# A minibinder for a LytTR family transcriptional regulator

A phenylalanine beside a tyrosine on a strand is the landmark of this site on a LytTR family transcriptional regulator from Plebeiobacterium sediminum. A 73-residue minibinder lays one helix across the pair, while its other helix reaches a stretch of mostly polar residues. Every structure and every effect on binding here is a computer's prediction, not a measurement.

Target sequence: MLKIVSSNRQIEYPNLYREPVFISPSYRNGFLVNKKHKYFMLKVCDIAYFIFENKNTYAVSFDKTFYNMNKTLESIETELNPADFFRTSRNTIINKEAFDNFELYFNGKLVVKLQNNLSDNIVISRAKAAAFKCWLDK

Starting binder: ENFFFEDEEEEEEDSSLEKEIRRQRAIRIIKELIKDMRDFSKKMKKGKASKKEIKQFIRYVKLRLEEILRNLQ

Folding the sequences together gives this model.
Amino acid sequence: MLKIVSSNRQIEYPNLYREPVFISPSYRNGFLVNKKHKYFMLKVCDIAYFIFENKNTYAVSFDKTFYNMNKTLESIETELNPADFFRTSRNTIINKEAFDNFELYFNGKLVVKLQNNLSDNIVISRAKAAAFKCWLDK
Amino acid sequence: ENFFFEDEEEEEEDSSLEKEIRRQRAIRIIKELIKDMRDFSKKMKKGKASKKEIKQFIRYVKLRLEEILRNLQ
């Protein structure tokens, strides 16, 4: 674990830990996807949410097109900028730009609606509700 | 020629995929609702469910049933 102290103190390590510690914030910008025989780049900014259904992971664009992914939601989550995408449940990751509103339901659950009926309602457990609200408010 | 059939196949594949996704989503919602009902039943048995919470739970059940219906037809 590296702490960056605001230049008040110099740490005299000979390049070993500071320089090899690359913060590699190369979040994914797109996915190579296909429809039949056509391959193209699906930009992350065009993806409204990811969903796991029918034993497959799908990316769903803002135009409501479904693209089959060959990755798990867990893998996808690690590749996405967490400022822009939130893992709402085991089955769903949403883009902040797709968010419309949420409503509080029983037992601290939230029911989230995406804009333009992009998806059915998304239920967020009590355990994730605070993190979700914090994520929205950034 | 063949590109006409390819266009129709693409639209049918997307529609068929969407229908299957909706069906599986409905099944998942049913499973989630069963779990939520079981958990809420336990809460009621312990006397920890207020009248307000019971009303909120009924609203939630109604919402989820409507989602199931929309996904199936």
């Amino acid at each position: 674990m590296l702490k960056i102290v605001s230049s008040n103190r110099q740490i005299e390590y000979p390049n070993l830990y500071r320089e090899p510690v690359f913060i590699s914030p190369s979040y994914r910008n797109g996915f190579l996807v296909n429809k039949k025989h056509k391959y193209f780049m699906l930009k992350v900014c065009d993806i409204a949410y990811f969903i796991f259904e029918n034993k497959n992971t799908y990316a769903v664009s803002f135009d409501k097109t479904f693209y089959n992914m060959n990755k798990t939601l867990e893998s996808i989550e690690t590749e996405l900028n967490p400022a822009d995408f939130f893992r709402t449940s085991r089955n769903t990751i949403i883009n902040k730009e797709a968010f419309d509103n949420f409503e509080l339901y029983f037992n601290g659950k939230l029911v989230v609606k995406l804009q333009n009926n992009l998806s059915d309602n998304i239920v967020i457990s009590r355990a994730k509700a605070a993190a979700f609200k914090c994520w929205l408010d950034k | 020629e063949n590109f006409f059939f390819e266009d129709e196949e693409e639209e049918e594949e997307d529609s068929s995929l969407e229908k299957e996704i909706r069906r599986q989503r409905a099944i998942r919602i049913i499973k989630e609702l069963i779990k939520d009902m079981r958990d809420f039943s336990k809460k009621m048995k312990k006397g920890k469910a207020s009248k307000k919470e019971i009303k909120q739970f009924i609203r939630y059940v109604k919402l989820r049933l409507e989602e199931i219906l929309r996904n199936l037809q």

Each step makes substitutions in the running best, initially the starting binder, and is judged against it.

## Contacts along both helices

Step 1. Binder R28 forms a salt bridge with target E53 and touches N91; binder R59 pairs with target E103 and hydrogen-bonds to Y105. Do R28L and R59L make a weaker binder?

Result: Yes, predicted binding is weaker. The leucines only graze target N91 and Y105, and binder R25 loses target D120. Giving up salt bridges for so little packing probably explains it.

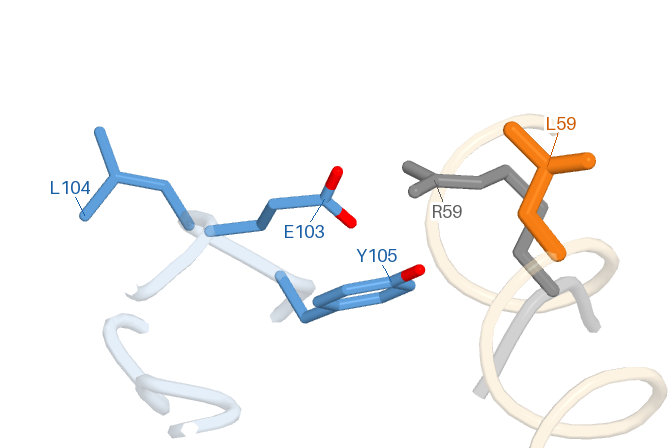
R59L near target E103 and Y105, with the old side chain gray, the new one orange and target residues blue. Each close-up shows one of several predicted models, with close polar atoms joined by dashes; the discussion ignores those that don't recur across predictions.

Step 2. Binder R64 rests on target V123, and binder N71 hydrogen-bonds to target D120. How do R64L and N71R change binding?

Result: They sharply erode predicted binding. Arginine might seem a good partner for aspartate, but the model finds no reliable placement for this binder, leaving the cause open.

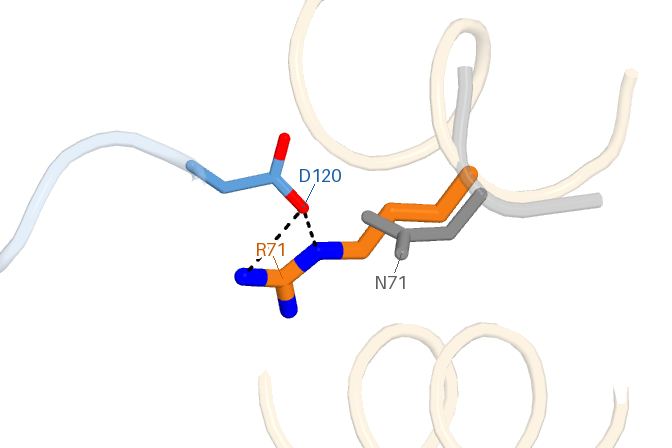
N71R near target D120.

Step 3. Binder R28 pairs with target E53, while binder Y60 and R64 share target V123, and Y60 also covers Y105, F106 and K109. Is the R28E, Y60M, R64K variant worth synthesizing for tighter binding?

Result: No, it is expected to bind worse. The binder shifts, its E28 finds no stable partner, and its M60 reaches only target Y105 and V111. Charge reversal near an acid and loss of the ring are both plausible costs.

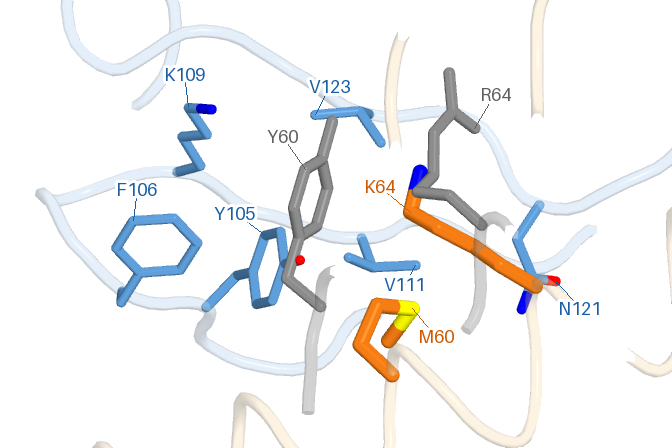
Y60M and R64K near target Y105, F106, V111 and V123.

Step 4. Binder E6, in a loop, makes no lasting contact, and binder E20 leans on target N54. Is the E6R, E20S variant better, worse or a tie?

Result: A predicted tie. Neither new residue holds on to the target, suggesting that the packing at position 20 matters little.

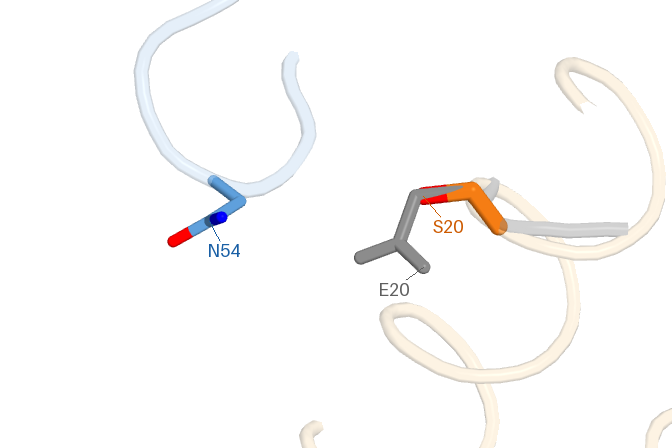
E20S near target N54.

Step 5. Binder E9 and D36 form salt bridges with target K36 and K109, respectively, and binder Y60 lies on the target's Y105–F106 patch. Do E9W, D36W and Y60W weaken binding?

Result: Yes, predicted binding is far weaker, and no dependable arrangement emerges. Three tryptophans remove two charge pairs and may crowd the interface, though their effects cannot be separated.

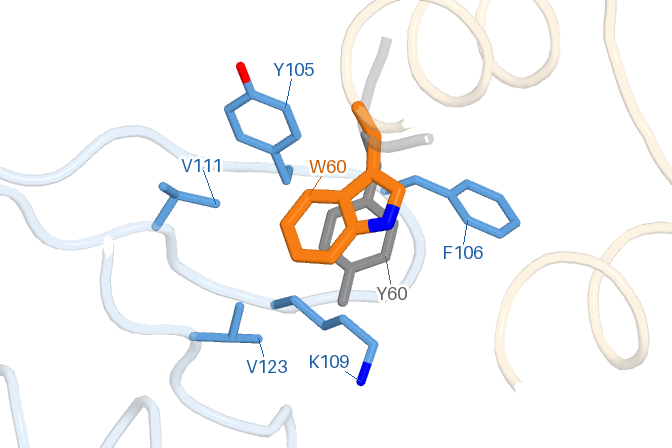
Y60W near target Y105, F106 and K109.

Step 6. Binder L63 sits against target Y105 and V111, and binder R64 against target V123. What do L63F and R64Q do to binding?

Result: They greatly erode computed binding. The model cannot settle the binder in place, so any explanation is tentative, but a rigid ring may fit poorly at position 63.

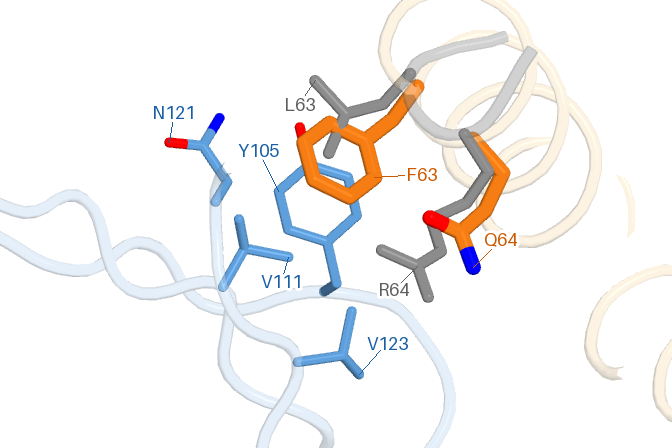
L63F and R64Q near target Y105, V111 and V123.

Step 7. Binder Q24 touches target N54, and binder Y60 contacts target Y105, F106, K109 and V123. Is the Q24S, Y60F variant worth making?

Result: Yes, likely so: it is predicted to bind better and becomes the running best. Binder S24 hydrogen-bonds to target E53 and the N54 backbone, while binder F60 trades target K109 for V111. Binder D14 and L17 lose their contacts. A short hydroxyl among polar groups and a plain ring among nonpolar ones could each explain the gain.

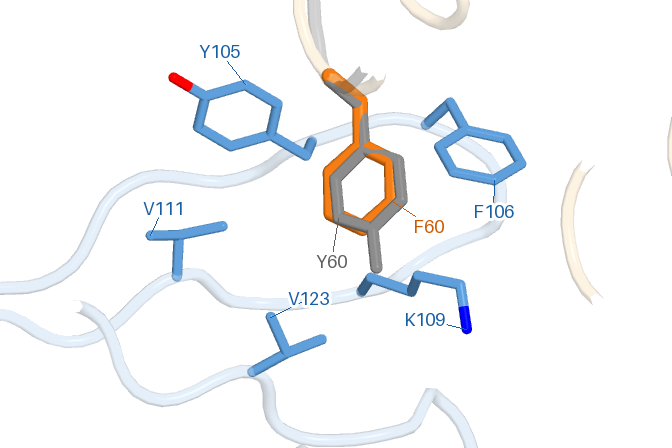
Y60F near target Y105, F106, V111 and V123.

## Around target E53 and N54

Step 8. Binder E20 now hydrogen-bonds to target N54, binder R25 contacts target E53 and pairs with D120, and binder R59 pairs with target E103. Is E20S, R25H, R59W better, worse or a tie?

Result: A computed tie, so the running best stays. Binder S20 keeps its hydrogen bond, H25 bonds to target E53 and D120, and binder W59 holds target Y105. New links elsewhere, including binder R70 to target D120, may offset the two lost salt bridges.

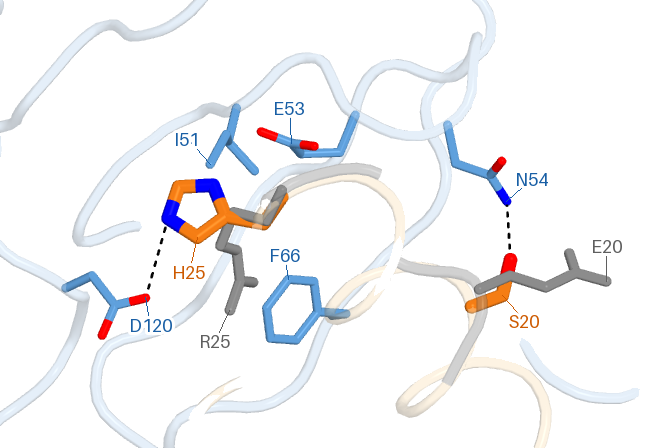
R25H and E20S near target E53, N54 and D120.

Step 9. Binder E20 bonds to target N54, binder R25 spans target E53 and D120, and binder L63 now lies against target V111 and N121. Do E20R, R25S and L63M weaken binding?

Result: No, predicted binding is stronger, and all three substitutions join the running best. Binder R20 only brushes target N54. Binder S25 gives up target D120 but adds a hydrogen bond to E53, and binder M63 keeps the leucine's partners. Binder R28 also settles against target E53, and binder K43 reaches target N107. A closer fit around the glutamate may help, though no substitution is isolated.

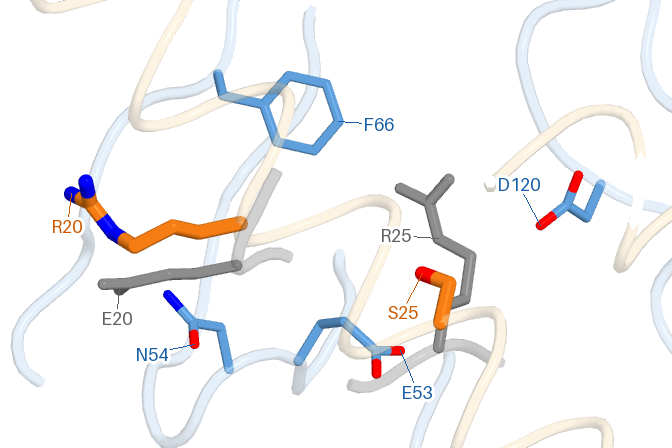
R25S and E20R near target E53, N54 and D120.

Step 10. Binder S25 hydrogen-bonds to target E53, and binder D36 pairs with target K109. How do S25D and D36S affect binding?

Result: They severely erode modelled binding. Binder D25 puts negative charge near target E53 and D120, while binder S36 loses hold of the lysine. Repulsion and a broken salt bridge probably add up.

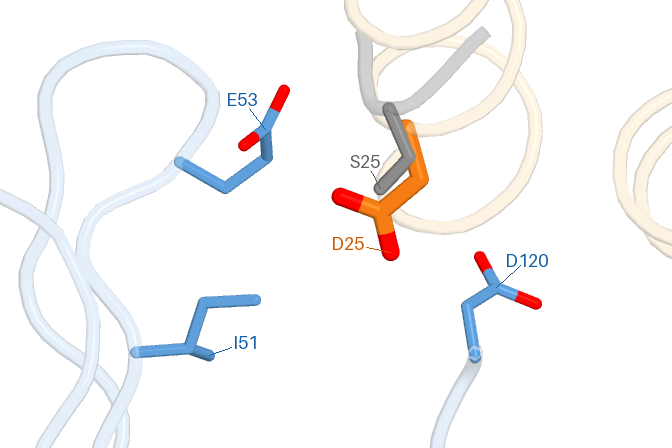
S25D near target E53 and D120.

Step 11. Binder L17 grazes target N54 and Y58, and binder I21 nestles against target E53, Y58 and F66. The binder's own E53 skims target F106 and N107. Is L17T, I21Y, E53R worth synthesizing?

Result: No, it is predicted to bind worse. Binder Y21 keeps the same partners, T17 remains marginal and R53 has no lasting contact. Binder S25 loses a hydrogen bond to target E53, perhaps because the larger ring disturbs the local fit.

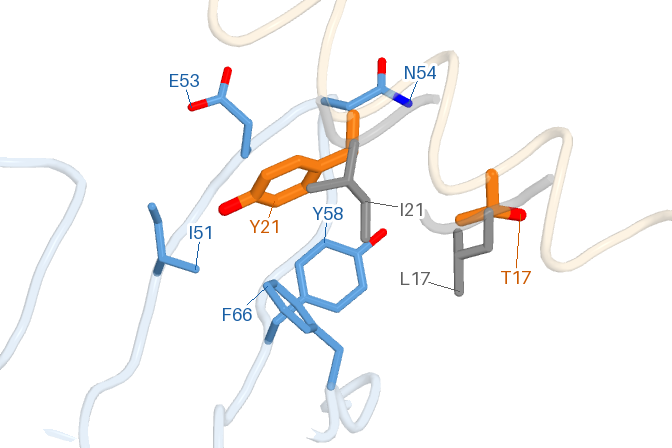
I21Y and L17T near target E53, Y58 and F66.

Step 12. Binder E10 rests on target K36, binder S24 bonds to target E53 and N54, and binder D36 pairs with target K109. Is E10Y, S24A, D36R better, worse or a tie?

Result: Worse, by prediction. Binder Y10 adds contact with target H37, but binder A24 cannot make the serine's hydrogen bonds, and binder R36 faces the like charge of target K109. Either drawback could be responsible.

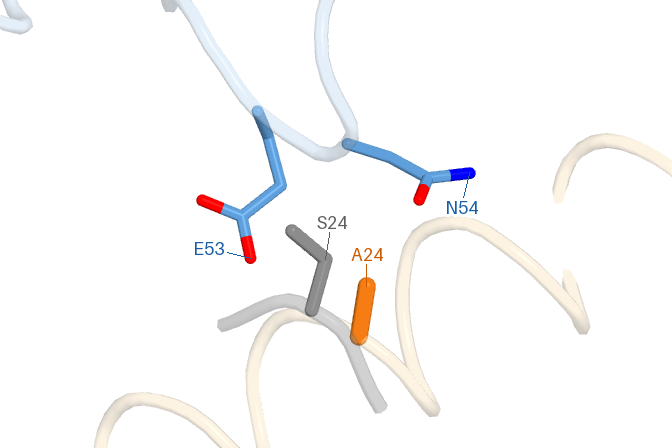
S24A near target E53 and N54.

Step 13. Binder S24 bonds to target E53 and N54. Binder Q56 and F57 flank target F106, with Q56 also bonding to its backbone and touching Y105. Do S24Y, Q56L and F57W weaken binding?

Result: Yes, expected binding is weaker. Binder Y24 bonds to target N54 but misses E53. Binder L56 and W57 still touch target F106, without the backbone bond. The added bulk apparently does not repay the lost hydrogen bonds.

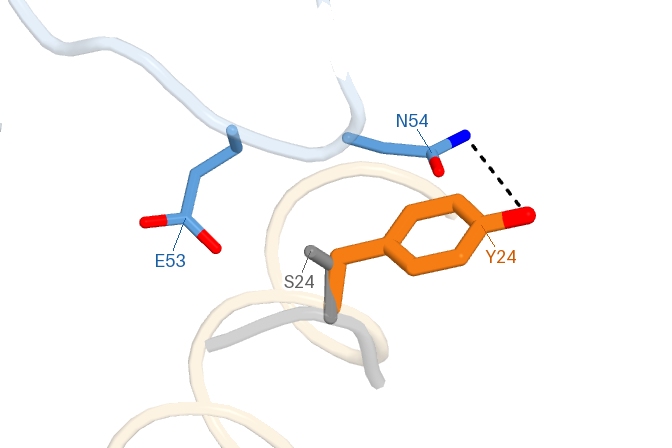
S24Y near target E53 and N54.

Step 14. Binder E10 touches target K36, binder F57 touches target F106, and binder S24 bonds to target E53 and N54. What do E10L, S24R and F57L do to binding?

Result: They erode predicted binding. Both leucines keep the old partners, but binder R24 lies against target E53 and N54 with neither hydrogen bond nor salt bridge. Position 24 seems to need a well-placed hydroxyl more than an opposite charge.

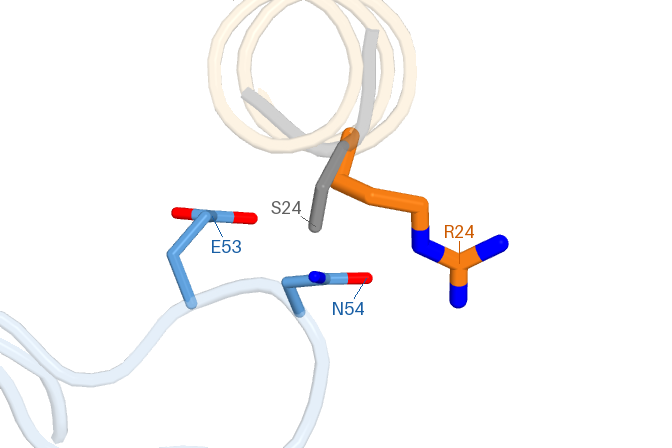
S24R near target E53 and N54.

## The hydrophobic contacts and their polar rims

Step 15. Binder K43 hydrogen-bonds to target N107, and binder M63 lies against target V111 and N121. Is the K43Y, M63F variant worth making?

Result: No, it is expected to bind far worse. Binder Y43 finds no stable partner. Binder F63 keeps its neighbours, but binder Q56 loses its packing against target F106. As in step 6, the ring may fit poorly, although the contacts alone do not explain so large a drop.

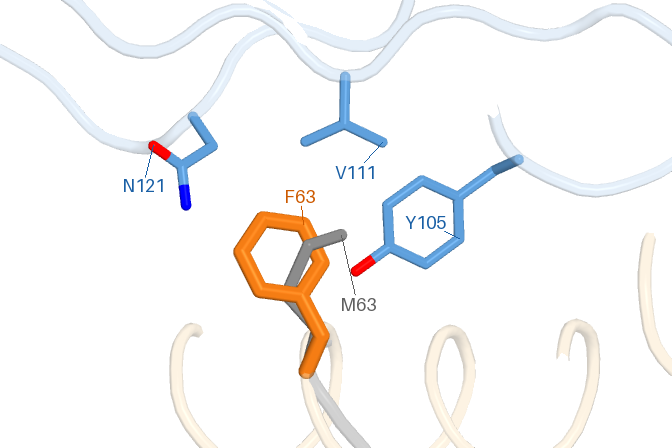
M63F near target Y105, V111 and N121.

Step 16. Binder S15 has no lasting contact, and binder R20 only brushes target N54. Is S15R, R20S better, worse or a tie?

Result: A modelled tie. Binder R15 stays unengaged, and binder S20 hydrogen-bonds to target N54 without evident benefit. This suggests that the gain in step 9 owes little to R20.

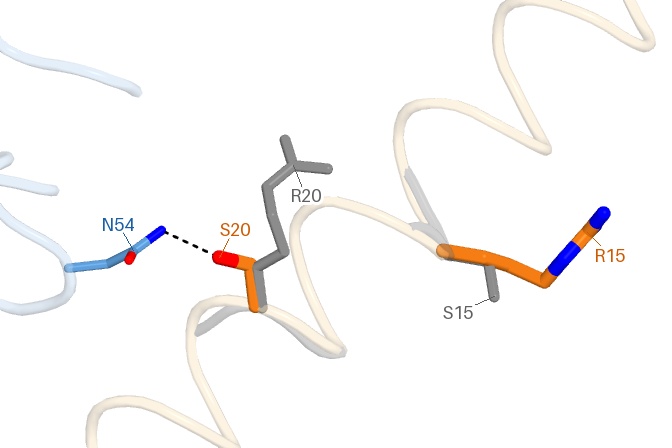
R20S and S15R, with target N54.

Step 17. Binder I21 contacts target E53, Y58 and F66, while the binder's E53 skims target F106 and N107. Do I21T and E53M weaken binding?

Result: Yes, predicted binding is weaker. Binder M53 remains peripheral, and binder T21 loses both aromatic partners. Threonine is probably too small and polar to replace the isoleucine.

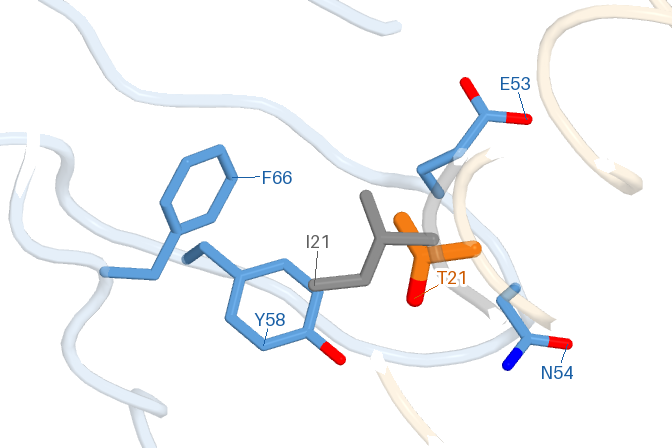
I21T near target E53, Y58 and F66.

## The whole interface

The overall best comes from step 9 and carries E20R, Q24S, R25S, Y60F and L63M. It is predicted to bind far better than the starting binder, with a confidently modelled interface.

Final binder: ENFFFEDEEEEEEDSSLEKRIRRSSAIRIIKELIKDMRDFSKKMKKGKASKKEIKQFIRFVKMRLEEILRNLQ

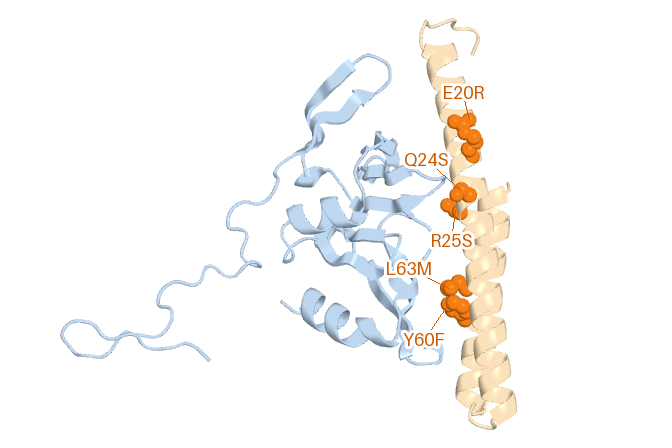
The final complex, with the target pale blue, the binder pale orange and side chains that differ from the start as orange spheres.

Every step changes several residues, so preferences at single positions are inferences. On the target's Y105, F106, V111 and V123 patch, the predictions favor phenylalanine at binder position 60, supported by F40 and F57, and a flexible nonpolar chain such as methionine at 63. Around target E53 and N54, they favor serines at binder positions 24 and 25 and arginine at 28, with isoleucine at 21 reaching target Y58 and F66.

At the rim, the favored design pairs binder D36 with target K109 and binder R59 with target E103, while binder K43, Q56, E67 and N71 supply hydrogen bonds. Binder positions 6, 15 and 20 appear tolerant. The predictions argue against acids at binder positions 25 and 28, losing the acid at 36, phenylalanine at 63, and replacing R64 or the serine at 24.